A methionine in a loop near the end of the chain is the most distinctive residue of this site, which lies on a cytochrome c domain-containing protein from Gammaproteobacteria. The binder is a three-helix miniprotein of 63 residues. Every structure and every effect on binding described here comes from computation, not experiment.

Target sequence: MASANAAPGPLQEAINHGKHMFIHDTFGGDGATCETCHRAAGMGPTIVHGHRFPSLANAAAIFPRYNPRAHKVITLEDQIRGCIARGLKGKPPAPGSMAMSSMVAYLTSLSQGKPIDMGGKPK

Starting binder: NIKIFTRKIAAFNGGEMMSKKELKKQVKKFKKNVKAEYSKKEQKEAEKDMKEKIKEYKKAAKQ

Co-folded model of the target and the binder:
Amino acid sequence: MASANAAPGPLQEAINHGKHMFIHDTFGGDGATCETCHRAAGMGPTIVHGHRFPSLANAAAIFPRYNPRAHKVITLEDQIRGCIARGLKGKPPAPGSMAMSSMVAYLTSLSQGKPIDMGGKPK
Amino acid sequence: NIKIFTRKIAAFNGGEMMSKKELKKQVKKFKKNVKAEYSKKEQKEAEKDMKEKIKEYKKAAKQ
């Protein structure tokens, strides 16, 4: 699939697709997208109508994280699915799907150069 | 050709697997972070489940 300019590899294609979904996809929900709250393509933090939304720049660096409500360690993929379902009132992509992998790839790209801090806090 | 293992663990830079030494250091960090935030019961639960996730990760990496 040499669909992009200099024929970026499958990882870069997934990152590009994930960015597009982050900005534009409502996942069949209430009309919001991920960027509605996490502005600047997730590189915040941002303030939207007086509410502060944390930066996602370290999101991939702090997973896997413990979720006491689920009684287990969750992955970044699990967190994305939860935010889409609850935050956007949308239908998250299936686990392991190309759409889900693309969202993970995008958020991971935002964390390049950040120190890995498993189980840490969002900024 | 995507590196399949990067899709299962999100804690990395550049999409490569963590070395065993670095993984050990990060598991210690995980334990510290959980101890600072959660009760002893929740700490034990989190540590138990993280061990299971690490086993799965190592299995996938051997292939």
């Amino acid at each position: 699939m040499a669909s992009a300019n200099a024929a970026p590899g499958p990882l870069q294609e997934a990152i590009n697709h994930g960015k597009h979904m982050f900005i534009h996809d409502t996942f069949g929900g209430d009309g919001a997208t991920c960027e509605t709250c996490h502005r600047a393509a997730g590189m915040g933090p941002t303030i939207v109508h007086g509410h502060r939304f944390p930066s996602l720049a370290n999101a991939a660096a702090i997973f896997p994280r413990y979720n006491p409500r689920a009684h287990k360690v969750i992955t970044l993929e699990d967190q994305i699915r939860g935010c889409i379902a609850r935050g956007l009132k949308g239908k998250p992509p299936a686990p392991g799907s190309m759409a889900m992998s693309s969202m993970v790839a995008y958020l991971t790209s935002l964390s390049q150069g950040k120190p890995i801090d498993m189980g840490g806090k969002p900024k | 050709n995507i590196k399949i293992f990067t899709r299962k663990i999100a804690a990395f830079n550049g999409g490569e697997m963590m070395s065993k030494k670095e993984l050990k250091k990060q598991v210690k960090k995980f334990k510290k972070n959980v101890k600072a935030e959660y009760s002893k019961k929740e700490q034990k639960e989190a540590e138990k489940d993280m061990k299971e996730k690490i086993k799965e990760y190592k299995k996938a990496a051997k292939q």

At the start, the binder's second helix lies along the target's loop from Ile116 to Lys121, and its third covers target Tyr66, His71 and Val73. Each trial alters the best design so far, called the reference.

## Trial 1

Is a variant with Lys8 to Asn, Lys29 to Arg and Asp49 to Glu a downgrade? No, a predicted upgrade. Arg29 trades a hydrogen bond to the backbone of target Ile116 for a salt bridge with target Asp117. Glu49 still rests on target Lys72 and Val73 but loses a backbone hydrogen bond, and Asn8 grazes target Ile116. The binder also shifts, so no single change can take credit. All three enter the reference.

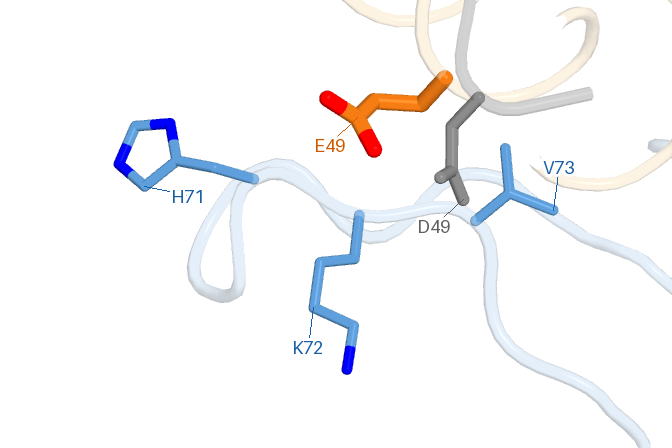
Asp49 to Glu by target His71, Lys72 and Val73, with the old side chain gray, the new orange and target residues blue. The close-ups each come from a single predicted structure, whose polar contacts are dashed; the discussion ignores those that don't recur across predictions.

## Trial 2

Do Lys3 to Ala, Ala46 to Leu and Glu49 to Gln weaken the interaction? Yes, the prediction is far worse, with no reliable placement of the binder. Ala46 lies against target Tyr66, where leucine may be too bulky, though the other changes could contribute.

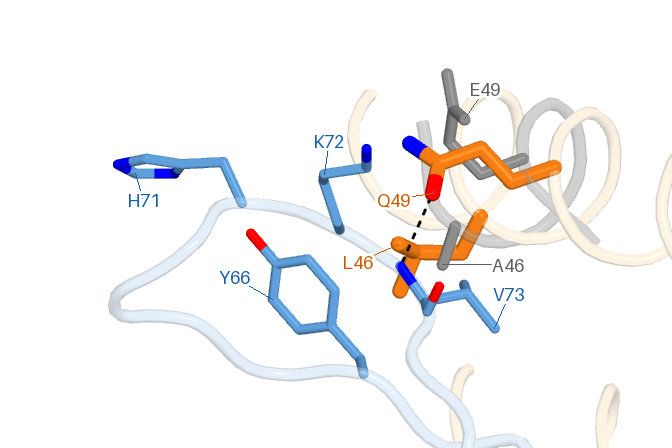
Glu49 to Gln and Ala46 to Leu near target Tyr66, His71, Lys72 and Val73.

## Trial 3

Do Asn13 to Tyr, Arg29 to Glu and Glu45 to Arg make a better binder? No, a worse one is predicted. Tyr13 gains hydrogen bonding to target Ser101, but Glu29 puts a negative charge beside target Asp117, and Arg45 loses the hydrogen bonds to target Tyr66 and His71. Those costs probably outweigh the gain.

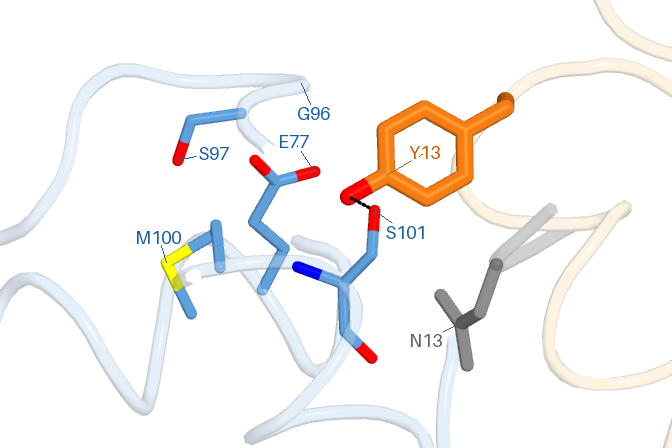
Asn13 to Tyr near target Glu77, Met100 and Ser101, with the old binder overlaid on the new pose.

## Trial 4

What would you anticipate from Glu22 to Phe, Phe30 to Tyr, Asn33 to Leu and Ala46 to Leu? A steep predicted decline, leaving no trustworthy pose. Leucine cannot reproduce Asn33's hydrogen bonds to target Asp117 and the Met118 backbone, and Tyr30 brings a hydroxyl to a greasy contact with target Val73 and Met118. Either could hurt, as could Leu46.

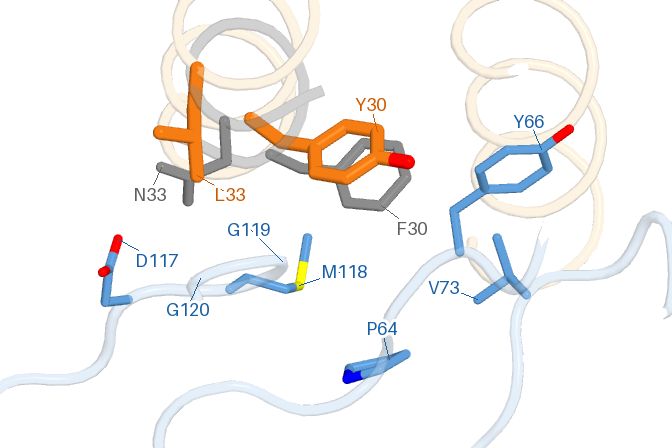
Phe30 to Tyr and Asn33 to Leu, overlaid on the earlier pose near target Val73, Asp117 and Met118.

## Trial 5

Should Thr6 to Gln, Phe12 to Tyr and Glu45 to Tyr count as a downgrade? Yes, a predicted downgrade. Tyr45 still touches target Tyr66 and His71 but hydrogen bonds to neither, a plausible cost. As the binder shifts, its residue 12 moves from target Pro64 to Glu77, and residue 6 loses a faint contact.

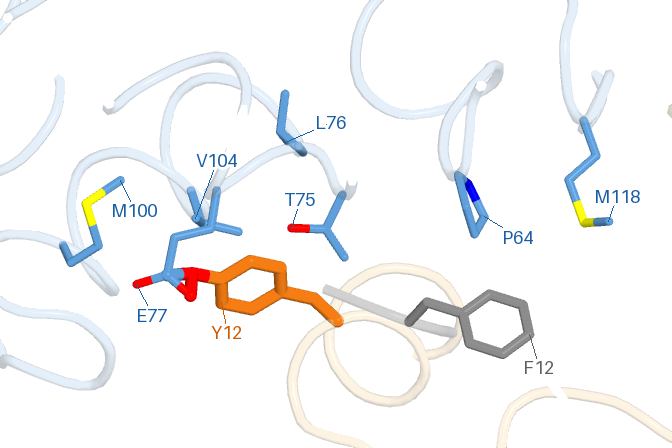
Phe12 to Tyr near target Pro64, Thr75 and Glu77.

## Trial 6

Is the interaction weakened by Phe12 to Met, Glu22 to Thr and Arg29 to Glu? Yes, in the model it weakens. Met12 finds target Ala60, Ala61 and Ile116, while Thr22 makes no lasting contact. Glu29 again faces target Asp117, so repulsion in place of a salt bridge is the likeliest cause.

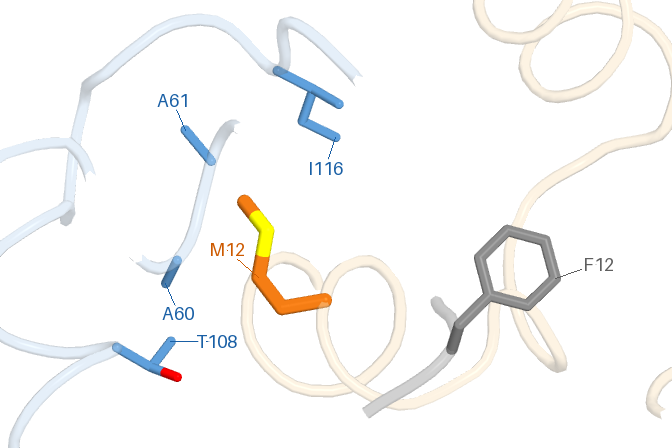
Phe12 to Met near target Ala60, Ala61 and Ile116, with the old binder overlaid on the new pose.

## Trial 7

Is the binder better with Thr6 to Ile, Arg29 to Gln and Ala60 to Ile? No, it is predicted to be about the same. Gln29 hydrogen bonds to target Asp117, suggesting that a neutral donor can replace the salt bridge. Ile6 only brushes target Ser101, and the binder's residue 60 stays outside the interface. The reference is unchanged.

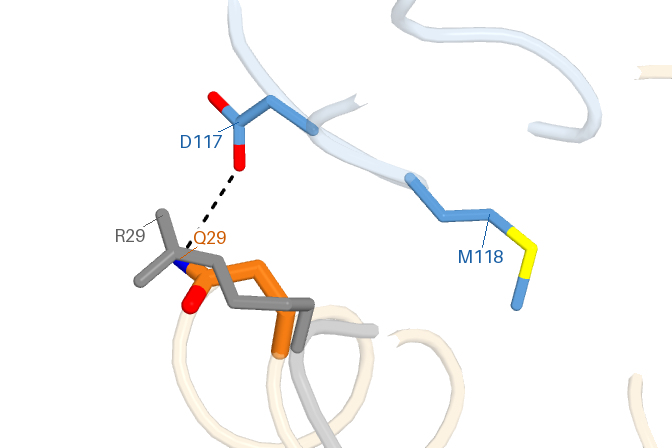
Arg29 to Gln beside target Asp117 and Met118.

## Trial 8

What would you expect from Asn13 to Asp, Arg29 to Lys and Glu49 to Ser? Essentially no change in predicted binding, so the reference stays. Lys29 hydrogen bonds to the backbone of target Ile116, and little Ser49 to that of target Val73, perhaps offsetting the lost salt bridge. Asp13 gives up only marginal contacts.

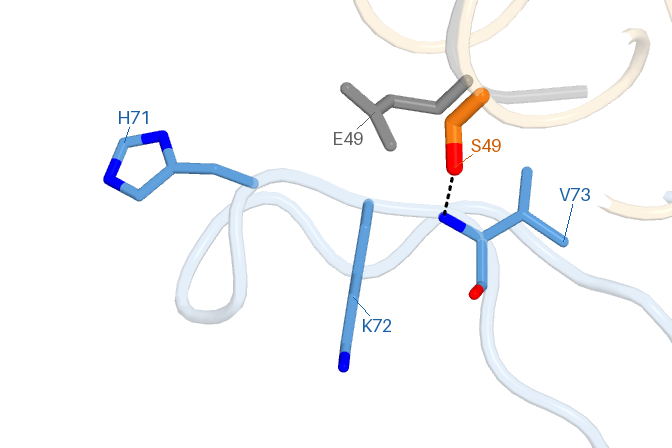
Glu49 to Ser beside target His71, Lys72 and Val73.

## Trial 9

Would Asn13 to Asp, Met18 to Val, Tyr38 to Ala and Glu45 to Ile be a step down? Yes, the prediction is worse. Ala38 no longer reaches target Tyr66 and Pro68, while Ile45 leaves target His71 and cannot hydrogen bond to Tyr66. These losses probably matter more than the faint contacts dropped at binder positions 13 and 18.

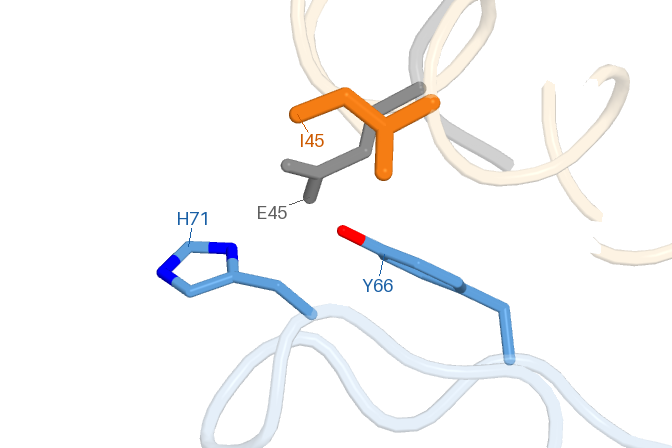
Glu45 to Ile near target Tyr66 and His71.

## Trial 10

Do Arg29 to Ser, Glu37 to Met and Tyr38 to Arg loosen the interaction? Yes, predicted binding falls sharply and the pose becomes uncertain. The changes remove the groups that form salt bridges with target Asp117 and Arg65, along with the ring covering target Tyr66 and Pro68. Their separate costs are unknown.

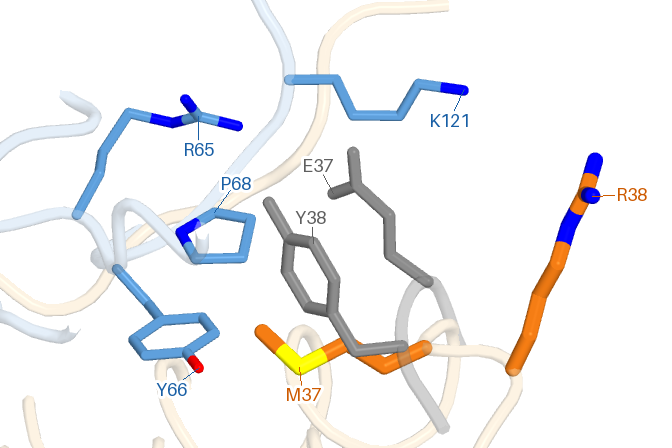
Tyr38 to Arg and Glu37 to Met, overlaid on the earlier pose near target Arg65, Tyr66, Pro68 and Lys121.

## Trial 11

Do Asn8 to Thr, Ala46 to Ser and Glu49 to Arg improve the binder? No, it is predicted to be worse. Ser46 still meets target Tyr66, and Thr8 loses a slight contact. Arg49 hydrogen bonds to the backbone of target His71 but leaves Lys72, whose positive charge may disfavor it. The binder shifts, and its Glu37 loses the salt bridge to target Arg65.

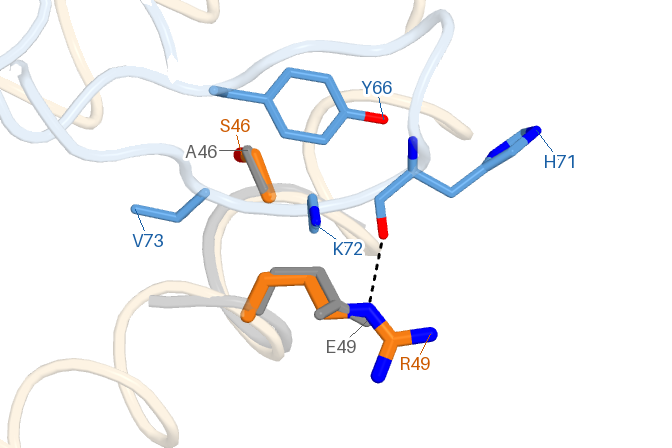
Glu49 to Arg and Ala46 to Ser near target Tyr66, His71, Lys72 and Val73.

## Trial 12

What might Lys3 to Leu, Ile9 to Val and Glu45 to Asp do to binding? Essentially nothing, by prediction, and none is kept. Asp45 preserves the hydrogen bonds to target Tyr66 and His71, so a shorter carboxylate seems adequate. Val9 retains target Ala60 while releasing Thr108 and Ser111, and Leu3 lies outside the interface.

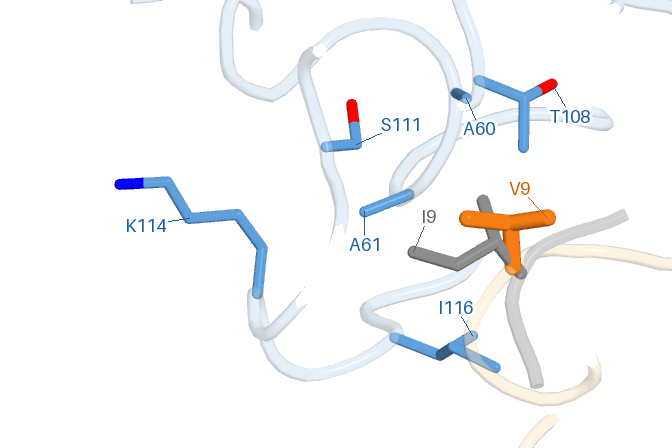
Ile9 to Val near target Ala60, Thr108 and Ser111.

## Trial 13

Is a variant with Lys3 to Pro, Ile9 to Val and Tyr38 to Glu a downgrade? Yes, a large predicted one, without a dependable pose. Val9 was tolerated in trial 12, so suspicion falls on the others. Proline may disturb the binder's first helix, and glutamate is a poor substitute for a ring against target Tyr66 and Pro68.

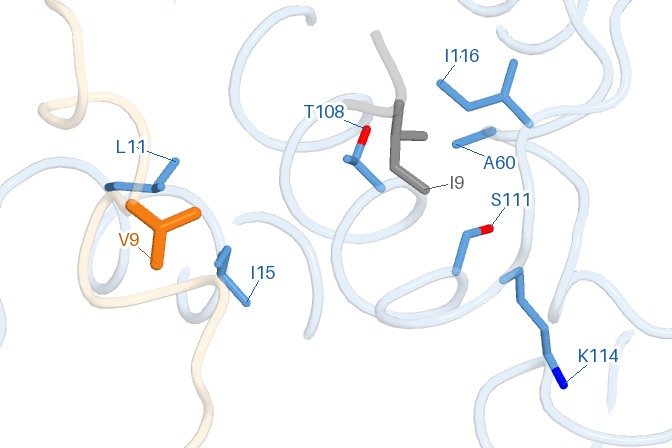
Ile9 to Val, overlaid on the earlier pose near target Ala60, Thr108 and Ser111.

## Trial 14

Does the interaction weaken with Ile2 to Tyr, Phe5 to Gln and Glu45 to Phe? Yes, it is computed to weaken. Binder positions 2 and 5 have no stable target contact before or after. Phe45 lies against target Tyr66 and His71 without hydrogen bonding, again suggesting that contact alone is insufficient there.

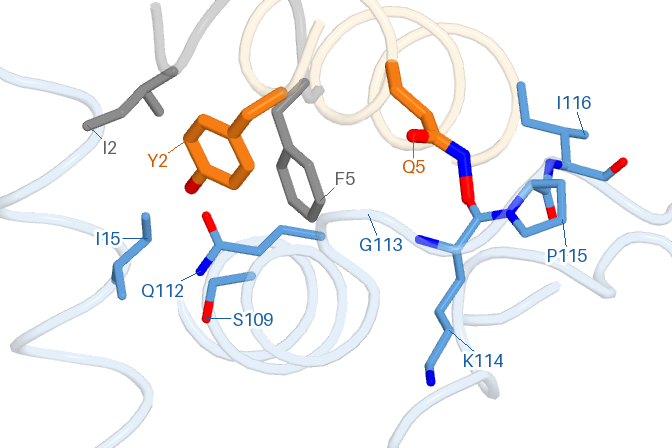
Phe5 to Gln and Ile2 to Tyr, with target Ile15, Gln112, Lys114 and Ile116.

## Trial 15

Do Ile2 to Tyr, Phe5 to Leu and Tyr38 to Val yield a better binder? No, a worse one in the model. The first two remain off the target. Val38 touches target Tyr66 but misses Pro68, and as the binder shifts, its Glu37 swaps target Arg65 for Lys121. Valine may be too small to hold this edge in place.

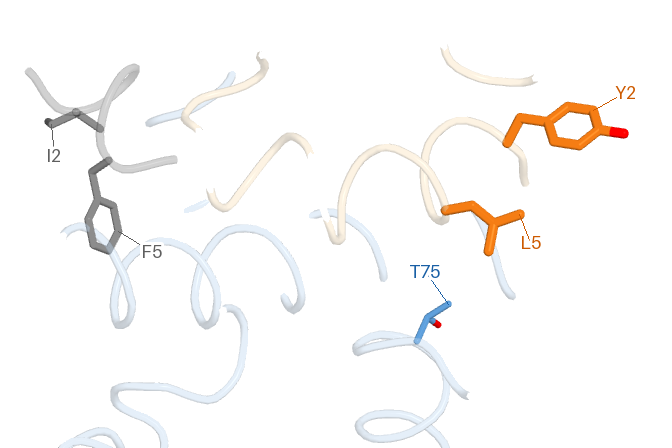
Phe5 to Leu and Ile2 to Tyr with target Thr75, the old binder overlaid on the new pose.

## Trial 16

What outcome would you anticipate for Asn13 to Ile, Arg29 to Phe and Glu45 to Ile? A predicted decline. Ile13 gains contact with target Ile116, but Phe29 merely skims target Asp117, and Ile45 keeps only a nonpolar contact with target Tyr66. Greasy side chains seem poor partners for these polar groups.

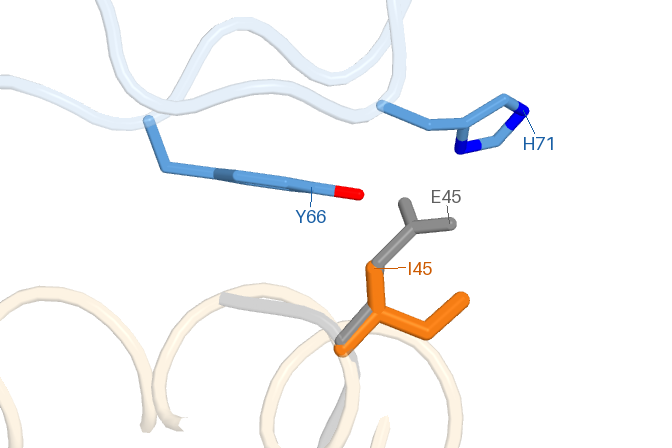
Glu45 to Ile beside target Tyr66 and His71.

## Trial 17

Should Thr6 to Ile, Phe12 to Asn, Glu37 to Gln and Met50 to Phe be considered a downgrade? No, a predicted upgrade. Asn12 exchanges contact with target Pro64 for hydrogen bonds to the backbone of target Ala60 and Phe63. Gln37 replaces a salt bridge with hydrogen bonds to target Arg65 and the Gly119 backbone. Phe50 keeps target Val73 and Met118 but leaves Pro64, and Ile6 has no lasting contact.

The binder also shifts, bringing its Arg7 into a salt bridge with target Glu77 and its Ile9 onto target Met118. A better-seated first helix may explain the gain, though no change is isolated. All four enter the reference.

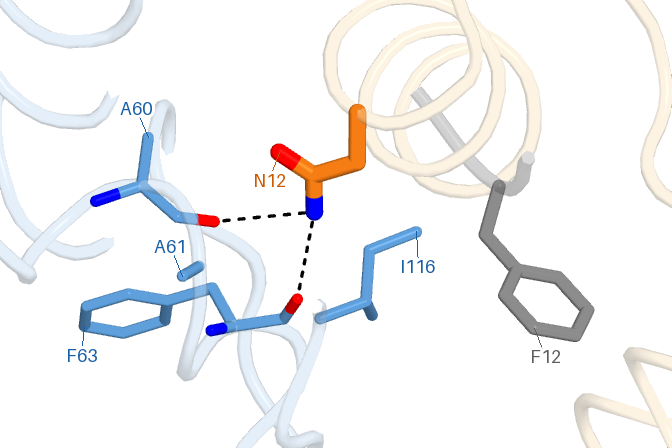
Phe12 to Asn near target Ala60, Phe63 and Ile116, with the old binder overlaid on the new pose.

## Trial 18

Do Asn1 to Ser, Ala10 to Asp and Glu22 to Gln weaken the interaction? No, it is predicted to tighten. None of these positions holds a stable target contact before or after, and although binder Asn12 now touches target Met118, the contacts do not really explain the gain. All three enter the reference.

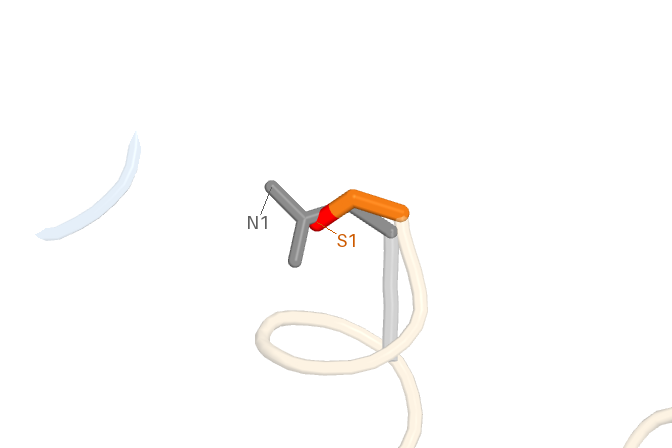
Asn1 to Ser, with no target residue near enough to draw.

## Trial 19

Do Phe30 to His, Glu45 to Asp and Phe50 to Leu make a better binder? No, a far worse one is predicted, with no credible pose. Both phenylalanines cover target Val73 and Met118, and a polar histidine and a smaller leucine may leave that patch poorly filled. Asp45, tolerated in trial 12, is less suspect.

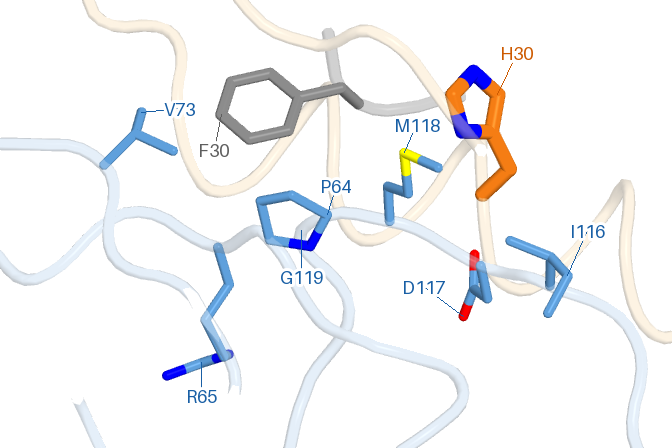
Phe30 to His, overlaid on the earlier pose near target Arg65, Val73 and Met118.

## What this target wants

The best design comes from trial 18 and carries the changes of trials 1, 17 and 18. Its predicted binding is far better than the start's, and its interface is modelled with confidence.

Final binder: SIKIFIRNIDANNGGEMMSKKQLKKQVKRFKKNVKAQYSKKEQKEAEKEFKEKIKEYKKAAKQ

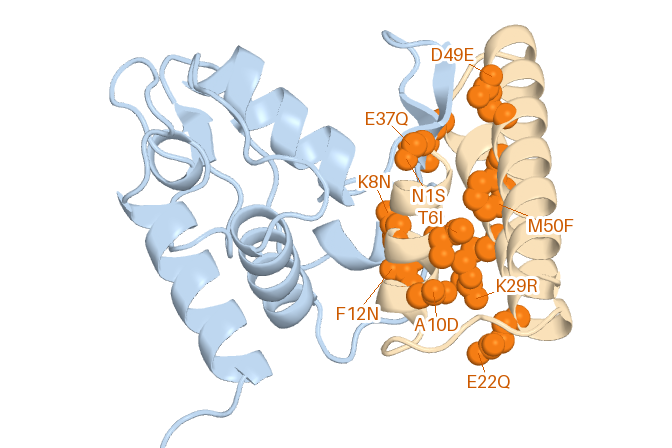
The final complex, with the target pale blue, the binder pale orange and side chains that differ from the start as orange spheres.

The predictions favor a hydrophobic center, with binder Phe30 and Phe50 over target Val73 and Met118, and binder Ile9 beside Met118. Around it, amides satisfy the target's backbone: binder Asn8 and Asn12 at target Phe63, Gln26 and Asn33 at target Met118, and Gln37 at target Gly119. Binder Arg7 pairs with target Glu77.

Target Asp117 appears to want a positive charge or hydrogen-bond donor with enough reach at binder position 29: arginine, lysine or glutamine. Around target Tyr66, the predictions favor tyrosine at binder position 38, alanine at 46 and a carboxylate at 45 that also hydrogen bonds to target His71.

Since changes always come in groups, the cautions are inferences. The predictions argue against glutamate at binder position 29, leucine at 46, a more polar ring at 30, and giving up either the ring at 38 or the carboxylate at 45.